# Changes to a minibinder against a Streptomyces RusA family protein

The target is a RusA family crossover junction endodeoxyribonuclease from Streptomyces, possibly a single domain of it.

Target sequence: MGRGAIDANRPVLHWYCLAMATLPWECVVHGVPASLQSKGSTRARWKAAVSAAATSQWPAGEVPLAVPVQVTITYFFEGSALDVDNMLKPIQDALIGIVLEDDKHVTDVRGAKRDLANAFIVKGMSRVMADGFISNGPFVHIKIDLAPDHKELP

Starting minibinder sequence: MVRVILTVIKAPGGRYLVIINKPSEKGELFVVKIAPKKLADEVIDLHEKALEEYGYIEDGDIIADMSEELADKLVEKALEILREPN

In silico complex, binder last:
């Protein structure tokens, strides 16, 4: 699931015994994110794209997350990009009812934008993130993990 | 000895996705860039020269085992090549 190549002789995973809503969960959405301040139709089309990508990546039959989580959103852009904070809410809203039961469970949000003209250093390259790069255009990478320990301040 | 892996994948638009994987004690480190052909070729040439004695190709990847010091130096040189914005 989040690991490398699957060994055909691997024991059956006990999916129900994990916080297996496959955390960490990742998703790529191709295109340019809409701003919170975009026209309603532009925002709606973008949210639909996010929701479709998330639905496709979310395991069938899995219920939305109702535990504290952190969400990391990275926009890989070409040319110019919107302000980071303006892209965050439309993306998170599009995950409600699919990946997230309610946005109240999101305790930490990290937003970043990165210019695709540059080289990147990545710790632990996933297939999902690699697929974003291969598309040869702007994309948004979304990662959801369990929230940090509530006693530890950032 | 650590294993350095170079993967170069043709991307749409005549560009190349360059990925260098270097394992470390703290996990795997990847250098990633969508690069023009010229830079991708420079990185390939760099790795081929470093790997001539003990390197091999598997599934299009250039793979070699080398000392951790040499691997760090190779990655630094590759970053110098790739640091140039497209």
């Amino acid at each position: 699931m989040g690991r490398g190549a699957i060994d055909a002789n691997r024991p059956v995973l006990h999916w129900y015994c994990l916080a297996m809503a496959t955390l960490p969960w990742e998703c790529v959405v191709h295109g340019v994110p809409a701003s919170l301040q975009s026209k309603g139709s532009t925002r709606a089309r973008w949210k639909a794209a996010v929701s479709a990508a998330a639905t496709s990546q979310w395991p069938a039959g899995e219920v939305p997350l109702a535990v504290p989580v952190q969400v990391t959103i990275t926009y890989f852009f070409e040319g110019s990009a919107l302000d980071v904070d303006n892209m965050l809410k439309p993306i998170q809203d599009a995950l409600i009812g699919i990946v997230l039961e309610d946005d109240k469970h999101v305790t930490d949000v990290r937003g970043a934008k990165r210019d695709l003209a540059n080289a990147f250093i990545v710790k632990g390259m996933s297939r999902v993130m690699a697929d974003g790069f291969i598309s040869n255009g702007p994309f948004v990478h979304i990662k959801i993990d369990l929230a940090p320990d509530h006693k530890e301040l950032p | 000895m650590v294993r350095v892996i170079l993967t170069v994948i043709k991307a749409p638009g005549g560009r190349y996705l360059v990925i260098i994987n270097k394992p470390s004690e703290k996990g795997e480190l990847f250098v990633v860039k969508i690069a023009p052909k010229k830079l991708a070729d420079e990185v390939i040439d760099l790795h081929e020269k470093a790997l001539e004695e003990y390197g091999y190709i598997e599934d299009g990847d250039i793979i070699a085992d080398m000392s951790e010091e040499l691997a760090d130096k190779l990655v630094e040189k590759a970053l110098e090549i790739l640091r140039e914005p497209n």

All structures, and all gains, losses and ties in binding, are computed rather than measured.

## Asn21Val + Lys33Arg

Is Asn21Val + Lys33Arg expected to increase the binder's affinity? No; a decrease is expected, so the starting design remains the parent, the best design so far.

On binder strand 3, Arg33 rests against target Asn118 and Ala119 as lysine does, but lacks its hydrogen bond to the backbone of target Ala117. Binder Asn86 also lets go of that alanine. These losses may outweigh new strand 2 contacts, from Val21 to target Trp15 and from Ile19 to target Met125.

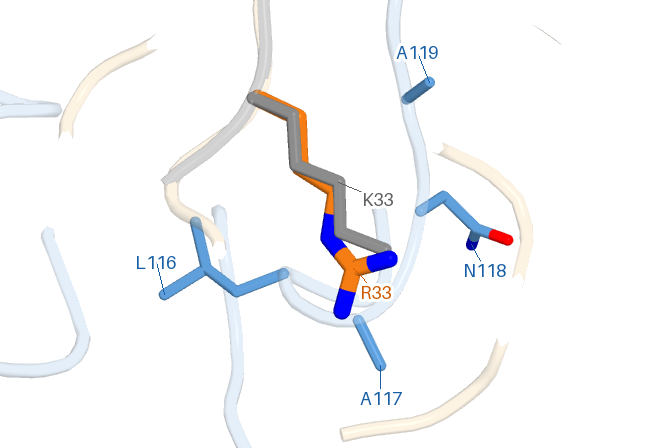
Lys33Arg is shown near target Ala117, Asn118 and Ala119, with the old side chain gray, the new one orange and target residues blue. In every panel, a dashed line is a polar contact in that particular model; only those that persist from model to model count as bonds in the text.

## Arg15Glu + Asn86Leu

How does Arg15Glu + Asn86Leu compare with the parent? It is predicted to do far worse, and cannot be reliably placed on the target.

In the parent, Arg15 on strand 2 forms a salt bridge with target Glu78 and a hydrogen bond with target Asn136, while loop residue Asn86 bonds to target Ala117, backbone to backbone. Glutamate plausibly turns attraction to Glu78 into repulsion, though either change could contribute.

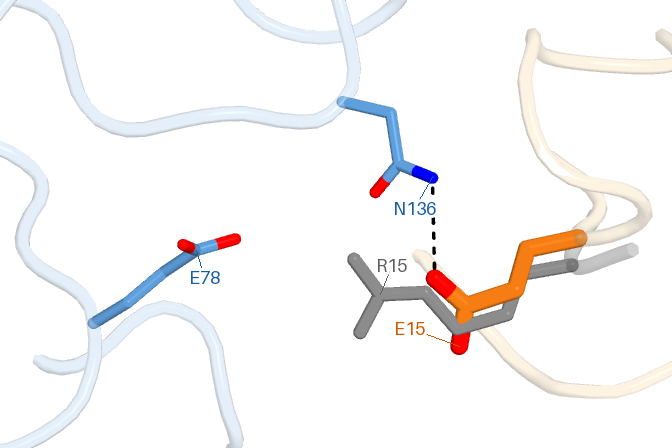
Arg15Glu is shown with target Glu78 and Asn136.

## Val31Phe + Asn86Trp

Is Val31Phe + Asn86Trp harmful or helpful? Harmful, according to the prediction.

Phe31 on strand 3 leans on target Ile121, which valine only grazes. However, the binder shifts, its Leu79 leaves that isoleucine, and Trp86 keeps none of asparagine's hold on target Ala117. The new contact apparently fails to repay these losses.

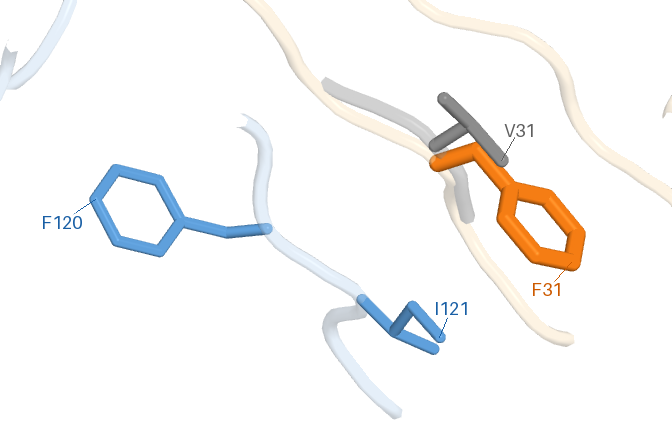
Val31Phe appears beside target Phe120 and Ile121.

## Val32Glu + Leu79Ala

Should Val32Glu + Leu79Ala raise affinity? No; a large decrease is expected, with no dependable bound structure.

The parent's Val32, on strand 3, pairs its backbone with target Phe120 and nestles against target Met125 and Phe133. Leu79, on helix 2, meets target Ile121. Burying a charge among nonpolar groups is probably costly, and alanine may be too short to reach the isoleucine.

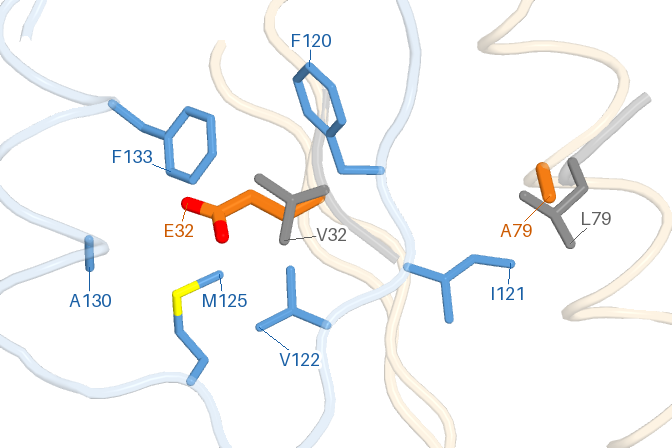
Val32Glu + Leu79Ala is shown with target Phe120, Ile121, Met125 and Phe133.

## Val32Leu + Ile34Leu

How does Val32Leu + Ile34Leu fare against the parent? It is predicted to roughly match it, and is not carried forward.

Leu32 keeps valine's backbone bond and contacts, and adds packing against target Phe120. Further along strand 3, Leu34 trades target Phe133 for Asn136, against which binder Pro12 stops packing. This face seems to accept some reshaping if it stays hydrophobic.

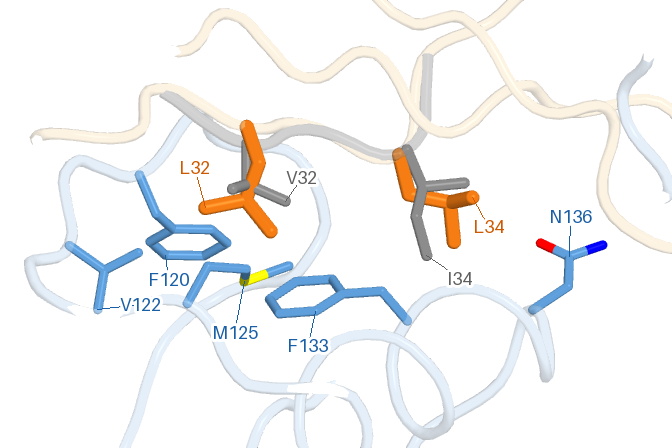
Val32Leu + Ile34Leu is drawn with target Phe120, Met125, Phe133 and Asn136.

## Phe30Met + Pro85Val

Does Phe30Met + Pro85Val help or harm? It is predicted to do great harm, leaving the binder's placement uncertain.

The parent's Phe30, on strand 3, shares a backbone bond with target Val122 and lies against Val122, Gly124 and Met125. Its loop residue Pro85 only brushes target Ala117 and Asn118. The mutant gives up both an aromatic ring and a rigid proline, and the contacts do not show which matters.

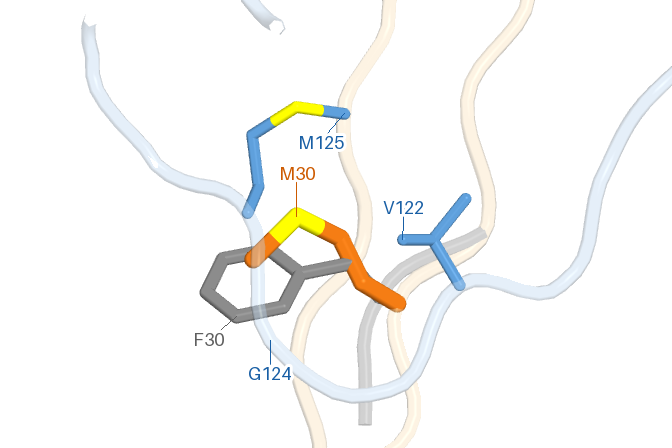
Phe30Met is shown near target Val122, Gly124 and Met125.

## Leu17Lys + Leu29Pro

Is Leu17Lys + Leu29Pro expected to strengthen binding? No; much weaker binding is expected, and no convincing complex emerges.

Leu17 on the parent's strand 2 sits against target Phe133 and Ile134, a nonpolar patch likely to suit lysine poorly. Binder Leu29 makes little contact, but proline lacks a backbone NH and could distort strand 3, which pairs with the target.

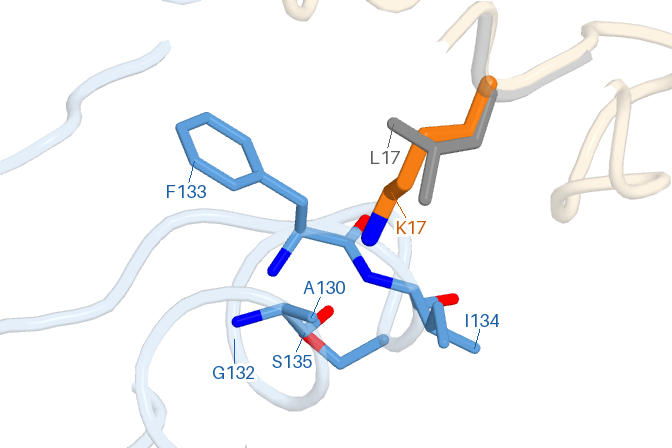
Leu17Lys appears with target Ala130, Phe133 and Ile134.

## Pro12Leu + Phe30Trp

Where does Pro12Leu + Phe30Trp stand relative to the parent? It is predicted to underperform it.

Both positions keep their backbone hydrogen bonds, but the binder moves. Leu12 on strand 1 loses proline's packing against target Asn136, and Trp30 retains target Val122 and Met125 while losing Gly124. The larger side chains may fit less snugly.

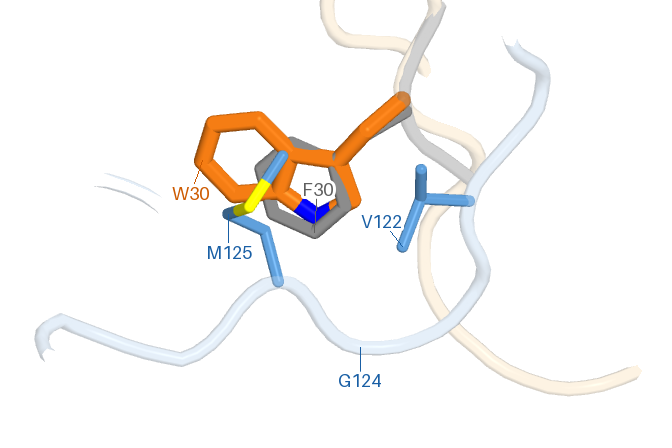
Phe30Trp is drawn beside target Val122, Gly124 and Met125.

## Pro36Ser + Leu79Trp

Is Pro36Ser + Leu79Trp harmful or helpful? Helpful, by prediction, and this mutant becomes the parent.

Where Leu79 reaches only target Ile121, Trp79 spans Ala119, Phe120 and Ile121. The binder shifts, bringing its Ile19 onto target Met125, while hydrogen bonds are lost from Arg15 to target Asn136 and from Lys33 and Asn86 to target Ala117. The broad ring may cover the target strand better, although Ser36, in a loop without lasting target contact before or after, could help indirectly.

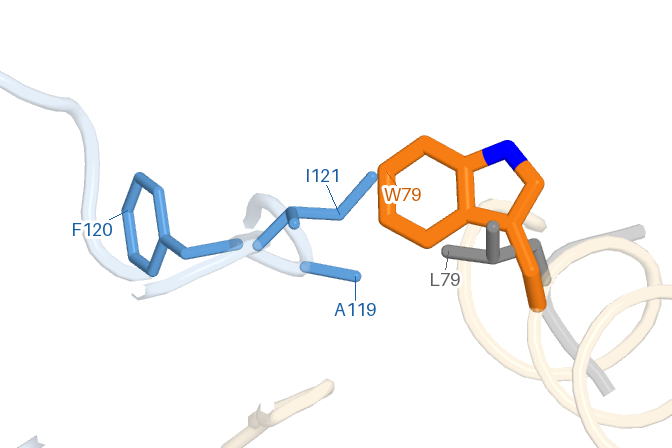
Leu79Trp is shown with target Ala119, Phe120 and Ile121.

## Pro12Leu + Lys33Val

Is Pro12Leu + Lys33Val likely to increase affinity? No; a steep drop is expected, with no trustworthy binding arrangement.

In the parent, Pro12 touches target Asn136, and Lys33 lies along target Asn118 and Ala119. Valine may lack the reach for this loop. Pro12Leu also features in an earlier losing mutant, but neither tests it alone.

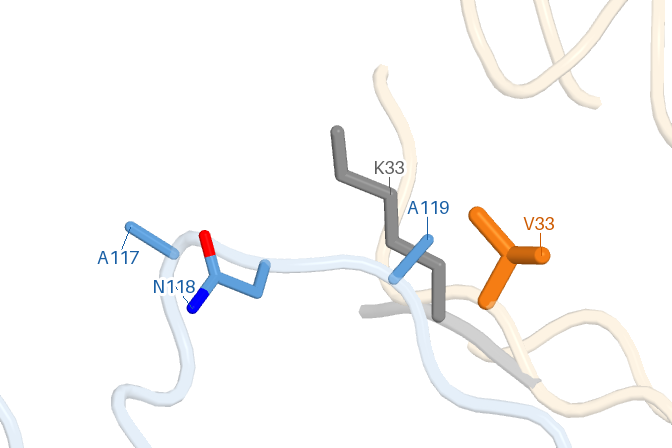
Lys33Val appears near target Ala117, Asn118 and Ala119.

## Ile19Trp + Lys33Tyr

How does Ile19Trp + Lys33Tyr measure up to the parent? It is predicted to fall far short, and its position on the target is unresolved.

The parent's Ile19 meets target Met125, and its Lys33 meets target Asn118 and Ala119. Bulky rings at these sites may crowd the paired strands, though their separate effects are unknown.

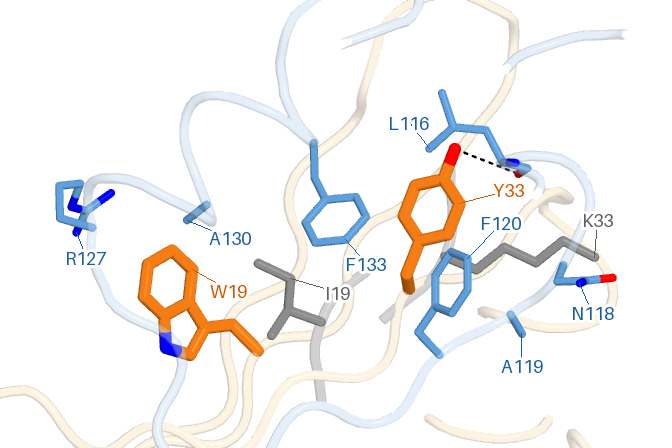
Ile19Trp + Lys33Tyr is shown with target Asn118, Ala119, Arg127 and Phe133.

## Ala11Leu + Leu29Glu

Does Ala11Leu + Leu29Glu help or harm? It is predicted to help, and both changes pass into the parent.

Ala11 on strand 1 has no stable target contact, whereas Leu11 reaches target Ile134 and Asn136. Binder Arg15 also settles against Asn136 and regains its hydrogen bond. Glu29 gives up leucine's packing with target Ile121 and Lys123, and binder Phe30 loses packing with target Val122. Better coverage around target Ile134 plausibly outweighs these losses, but neither change is isolated.

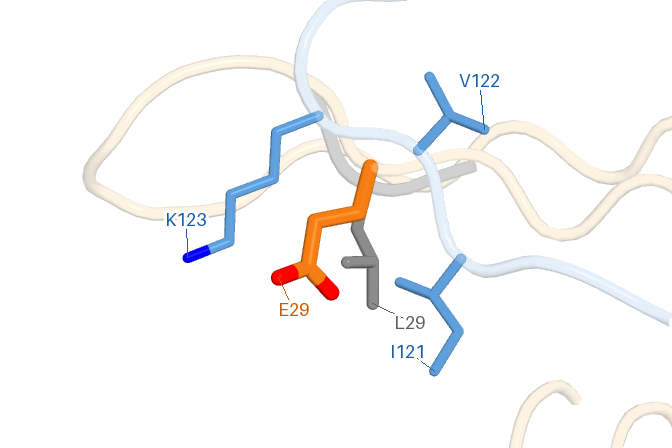
Leu29Glu is drawn with target Ile121, Val122 and Lys123.

## Lys77Glu + Trp79Leu

Is Lys77Glu + Trp79Leu expected to tighten binding? No; little change is expected, and the parent stays.

On helix 2, position 77 engages the target with neither charge. Restoring Leu79 keeps target Ile121 but drops Ala119 and Phe120. The tie cautions against crediting tryptophan alone for the earlier gain, unless Glu77 is offsetting its loss.

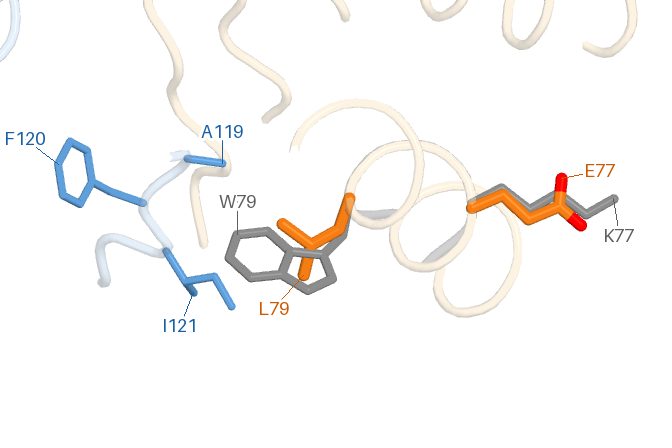
Lys77Glu + Trp79Leu appears with target Ala119, Phe120 and Ile121.

## Arg15Leu + Leu17Arg

How does Arg15Leu + Leu17Arg compare with the parent? It is predicted to be much poorer, with no credible docking.

Leu15 cannot reproduce arginine's salt bridge to target Glu78 or its hydrogen bond to target Asn136. Arg17 brings charge to where leucine meets target Phe133 and Ile134. The swap preserves composition but probably mismatches both sites.

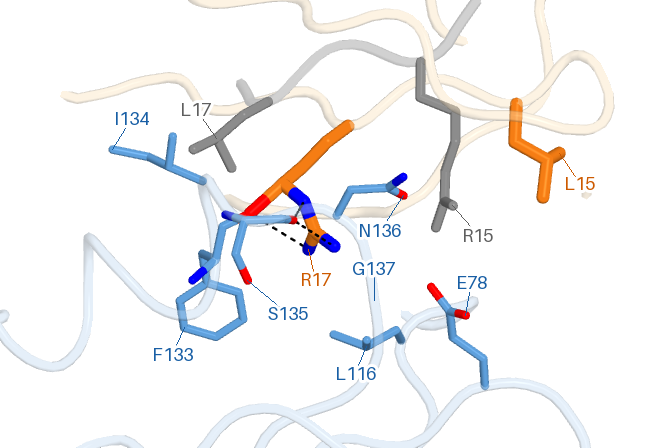
Arg15Leu + Leu17Arg is shown near target Glu78, Phe133, Ile134 and Asn136.

## Ser24Thr + Leu51Ala

Is Ser24Thr + Leu51Ala harmful or helpful? Helpful, the calculation suggests, making this mutant the parent.

Binder position 24 lies in a loop and position 51 in helix 1. Neither holds a target contact before or after, so the contacts do not explain the gain.

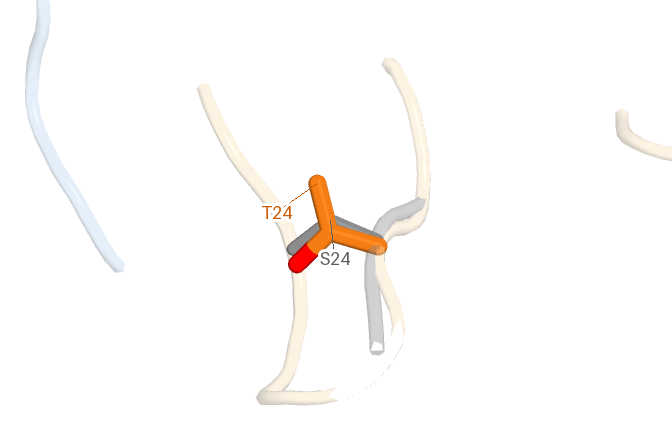
Ser24Thr is shown with no target residue near enough to draw.

## Glu29Trp + Leu82Phe

Should Glu29Trp + Leu82Phe improve affinity? No; a large decrease is expected.

In this parent, Glu29 rests on target Ile121. Trp29 adds target Lys123, and Phe82 on helix 2 presses on target Ala119, which leucine only skims. Binder Lys33 gains a hydrogen bond to the target's Ala117 backbone but leaves Asn118, and binder Ile34 leaves target Phe133. The added bulk may disturb more valuable packing elsewhere.

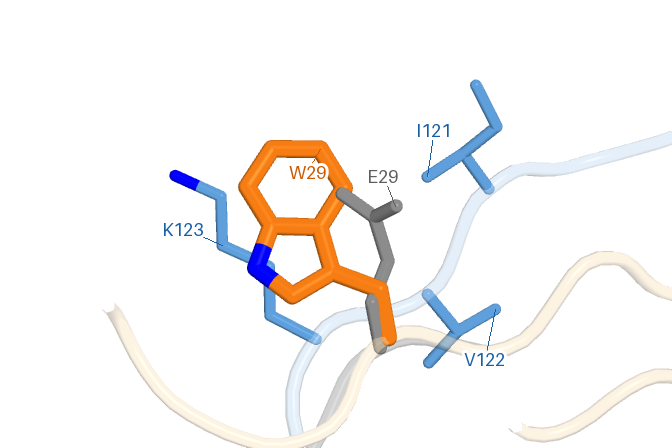
Glu29Trp is drawn beside target Ile121, Val122 and Lys123.

## Phe30Ser + Arg83Tyr

How does Phe30Ser + Arg83Tyr fare against the parent? It is predicted to perform about equally, and is not kept.

Ser30 loses target Gly124 but retains contact with Met125 and the backbone bond to Val122. On helix 2, Tyr83 loses arginine's faint touch on target Ala119, while binder Val32 gains packing with target Phe120. A ring at position 30 seems dispensable here, perhaps because the backbone does much of the work.

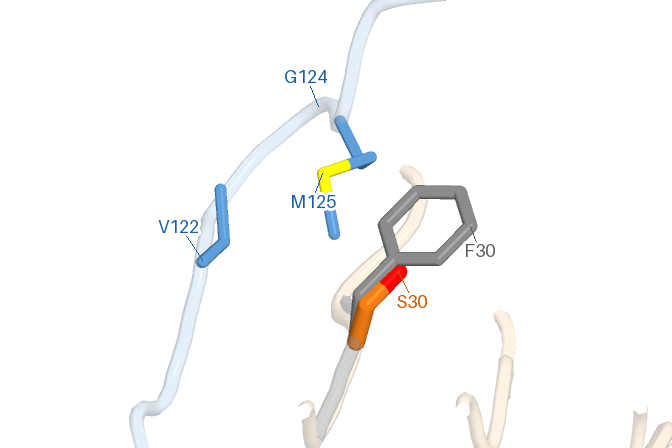
Phe30Ser appears with target Val122, Gly124 and Met125.

## Phe30Tyr + Ile34Glu

Does Phe30Tyr + Ile34Glu help or harm? The predicted harm is severe.

Tyr30 preserves phenylalanine's contacts. Glu34 loses isoleucine's packing with target Phe133 and sits near the negative charge of target Glu78, while binder Arg15 stops packing against target Asn136. Repulsion and lost hydrophobic contact are the likelier causes, although tyrosine is not tested separately.

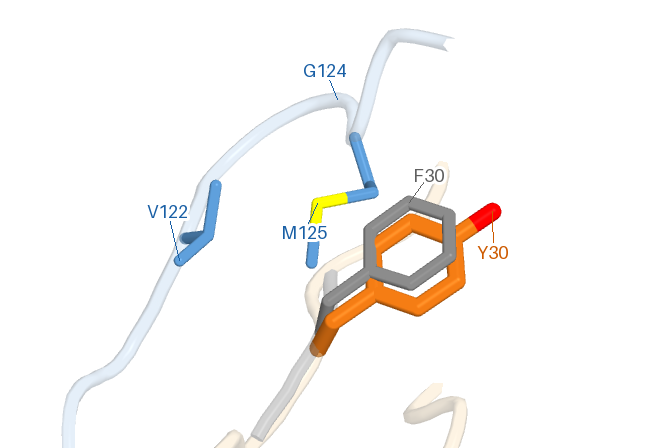
Phe30Tyr is shown beside target Val122, Gly124 and Met125.

## Glu29Val + Ile34Phe

Is Glu29Val + Ile34Phe expected to increase affinity? No; it is expected to stay about the same, and the parent is retained.

Phe34 keeps target Phe133 and adds Leu116 and Asn136. However, binder Arg15 no longer packs against Asn136, and Val29 only grazes target Ile121, where glutamate rests. Gains and losses may cancel.

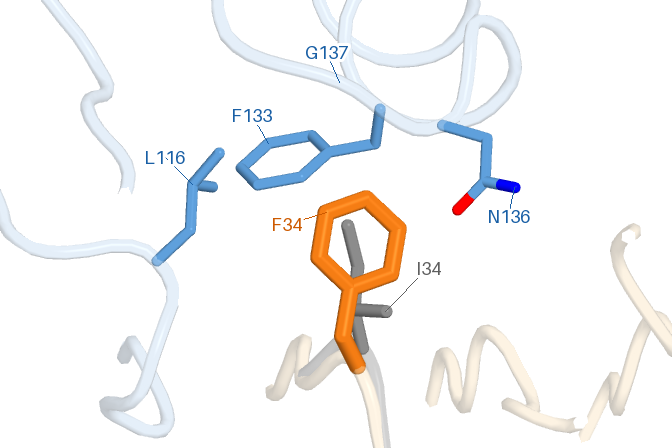
Ile34Phe is drawn with target Leu116, Phe133 and Asn136.

## The final design and what the target wants

The best design carries Ala11Leu + Ser24Thr + Leu29Glu + Pro36Ser + Leu51Ala + Leu79Trp. It is predicted to be far better than the start, with a confidently modelled interface.

Final sequence: MVRVILTVIKLPGGRYLVIINKPTEKGEEFVVKIASKKLADEVIDLHEKAAEEYGYIEDGDIIADMSEELADKLVEKAWEILREPN

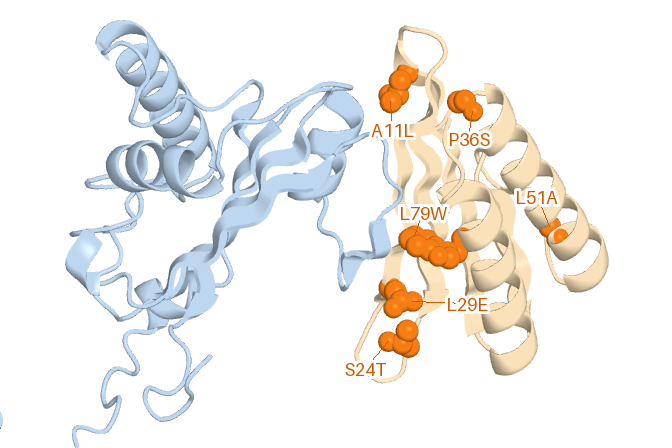
The final complex shows the target in pale blue and the binder in pale orange, with side chains that differ from the start as orange spheres.

The predictions favor an intact binder strand 3, with the backbones of Glu28, Phe30 and Val32 bonded to target Gly124, Val122 and Phe120, respectively. Beside it, they favor a hydrophobic face of Ile9, Leu11, Leu17, Ile19, Val32 and Ile34 over target Met125, Phe133 and Ile134. Leucine appears acceptable at binder position 32, as does leucine or phenylalanine at 34.

Around this face, the favored binder keeps Arg15 for target Glu78 and Asn136, Pro12 beside target Asn136, and Lys33 along target Asn118 and Ala119. Tryptophan or leucine at binder position 79 covers target Ile121.

Because every mutant combines two changes, single-position lessons remain inferences. With that limit, the predictions favor avoiding charge at binder positions 17, 32 and 34, proline within strand 3, and replacement of Arg15 or Lys33. They also discourage tryptophan at positions 19, 29 and 30, where extra bulk accompanies poorer predicted binding.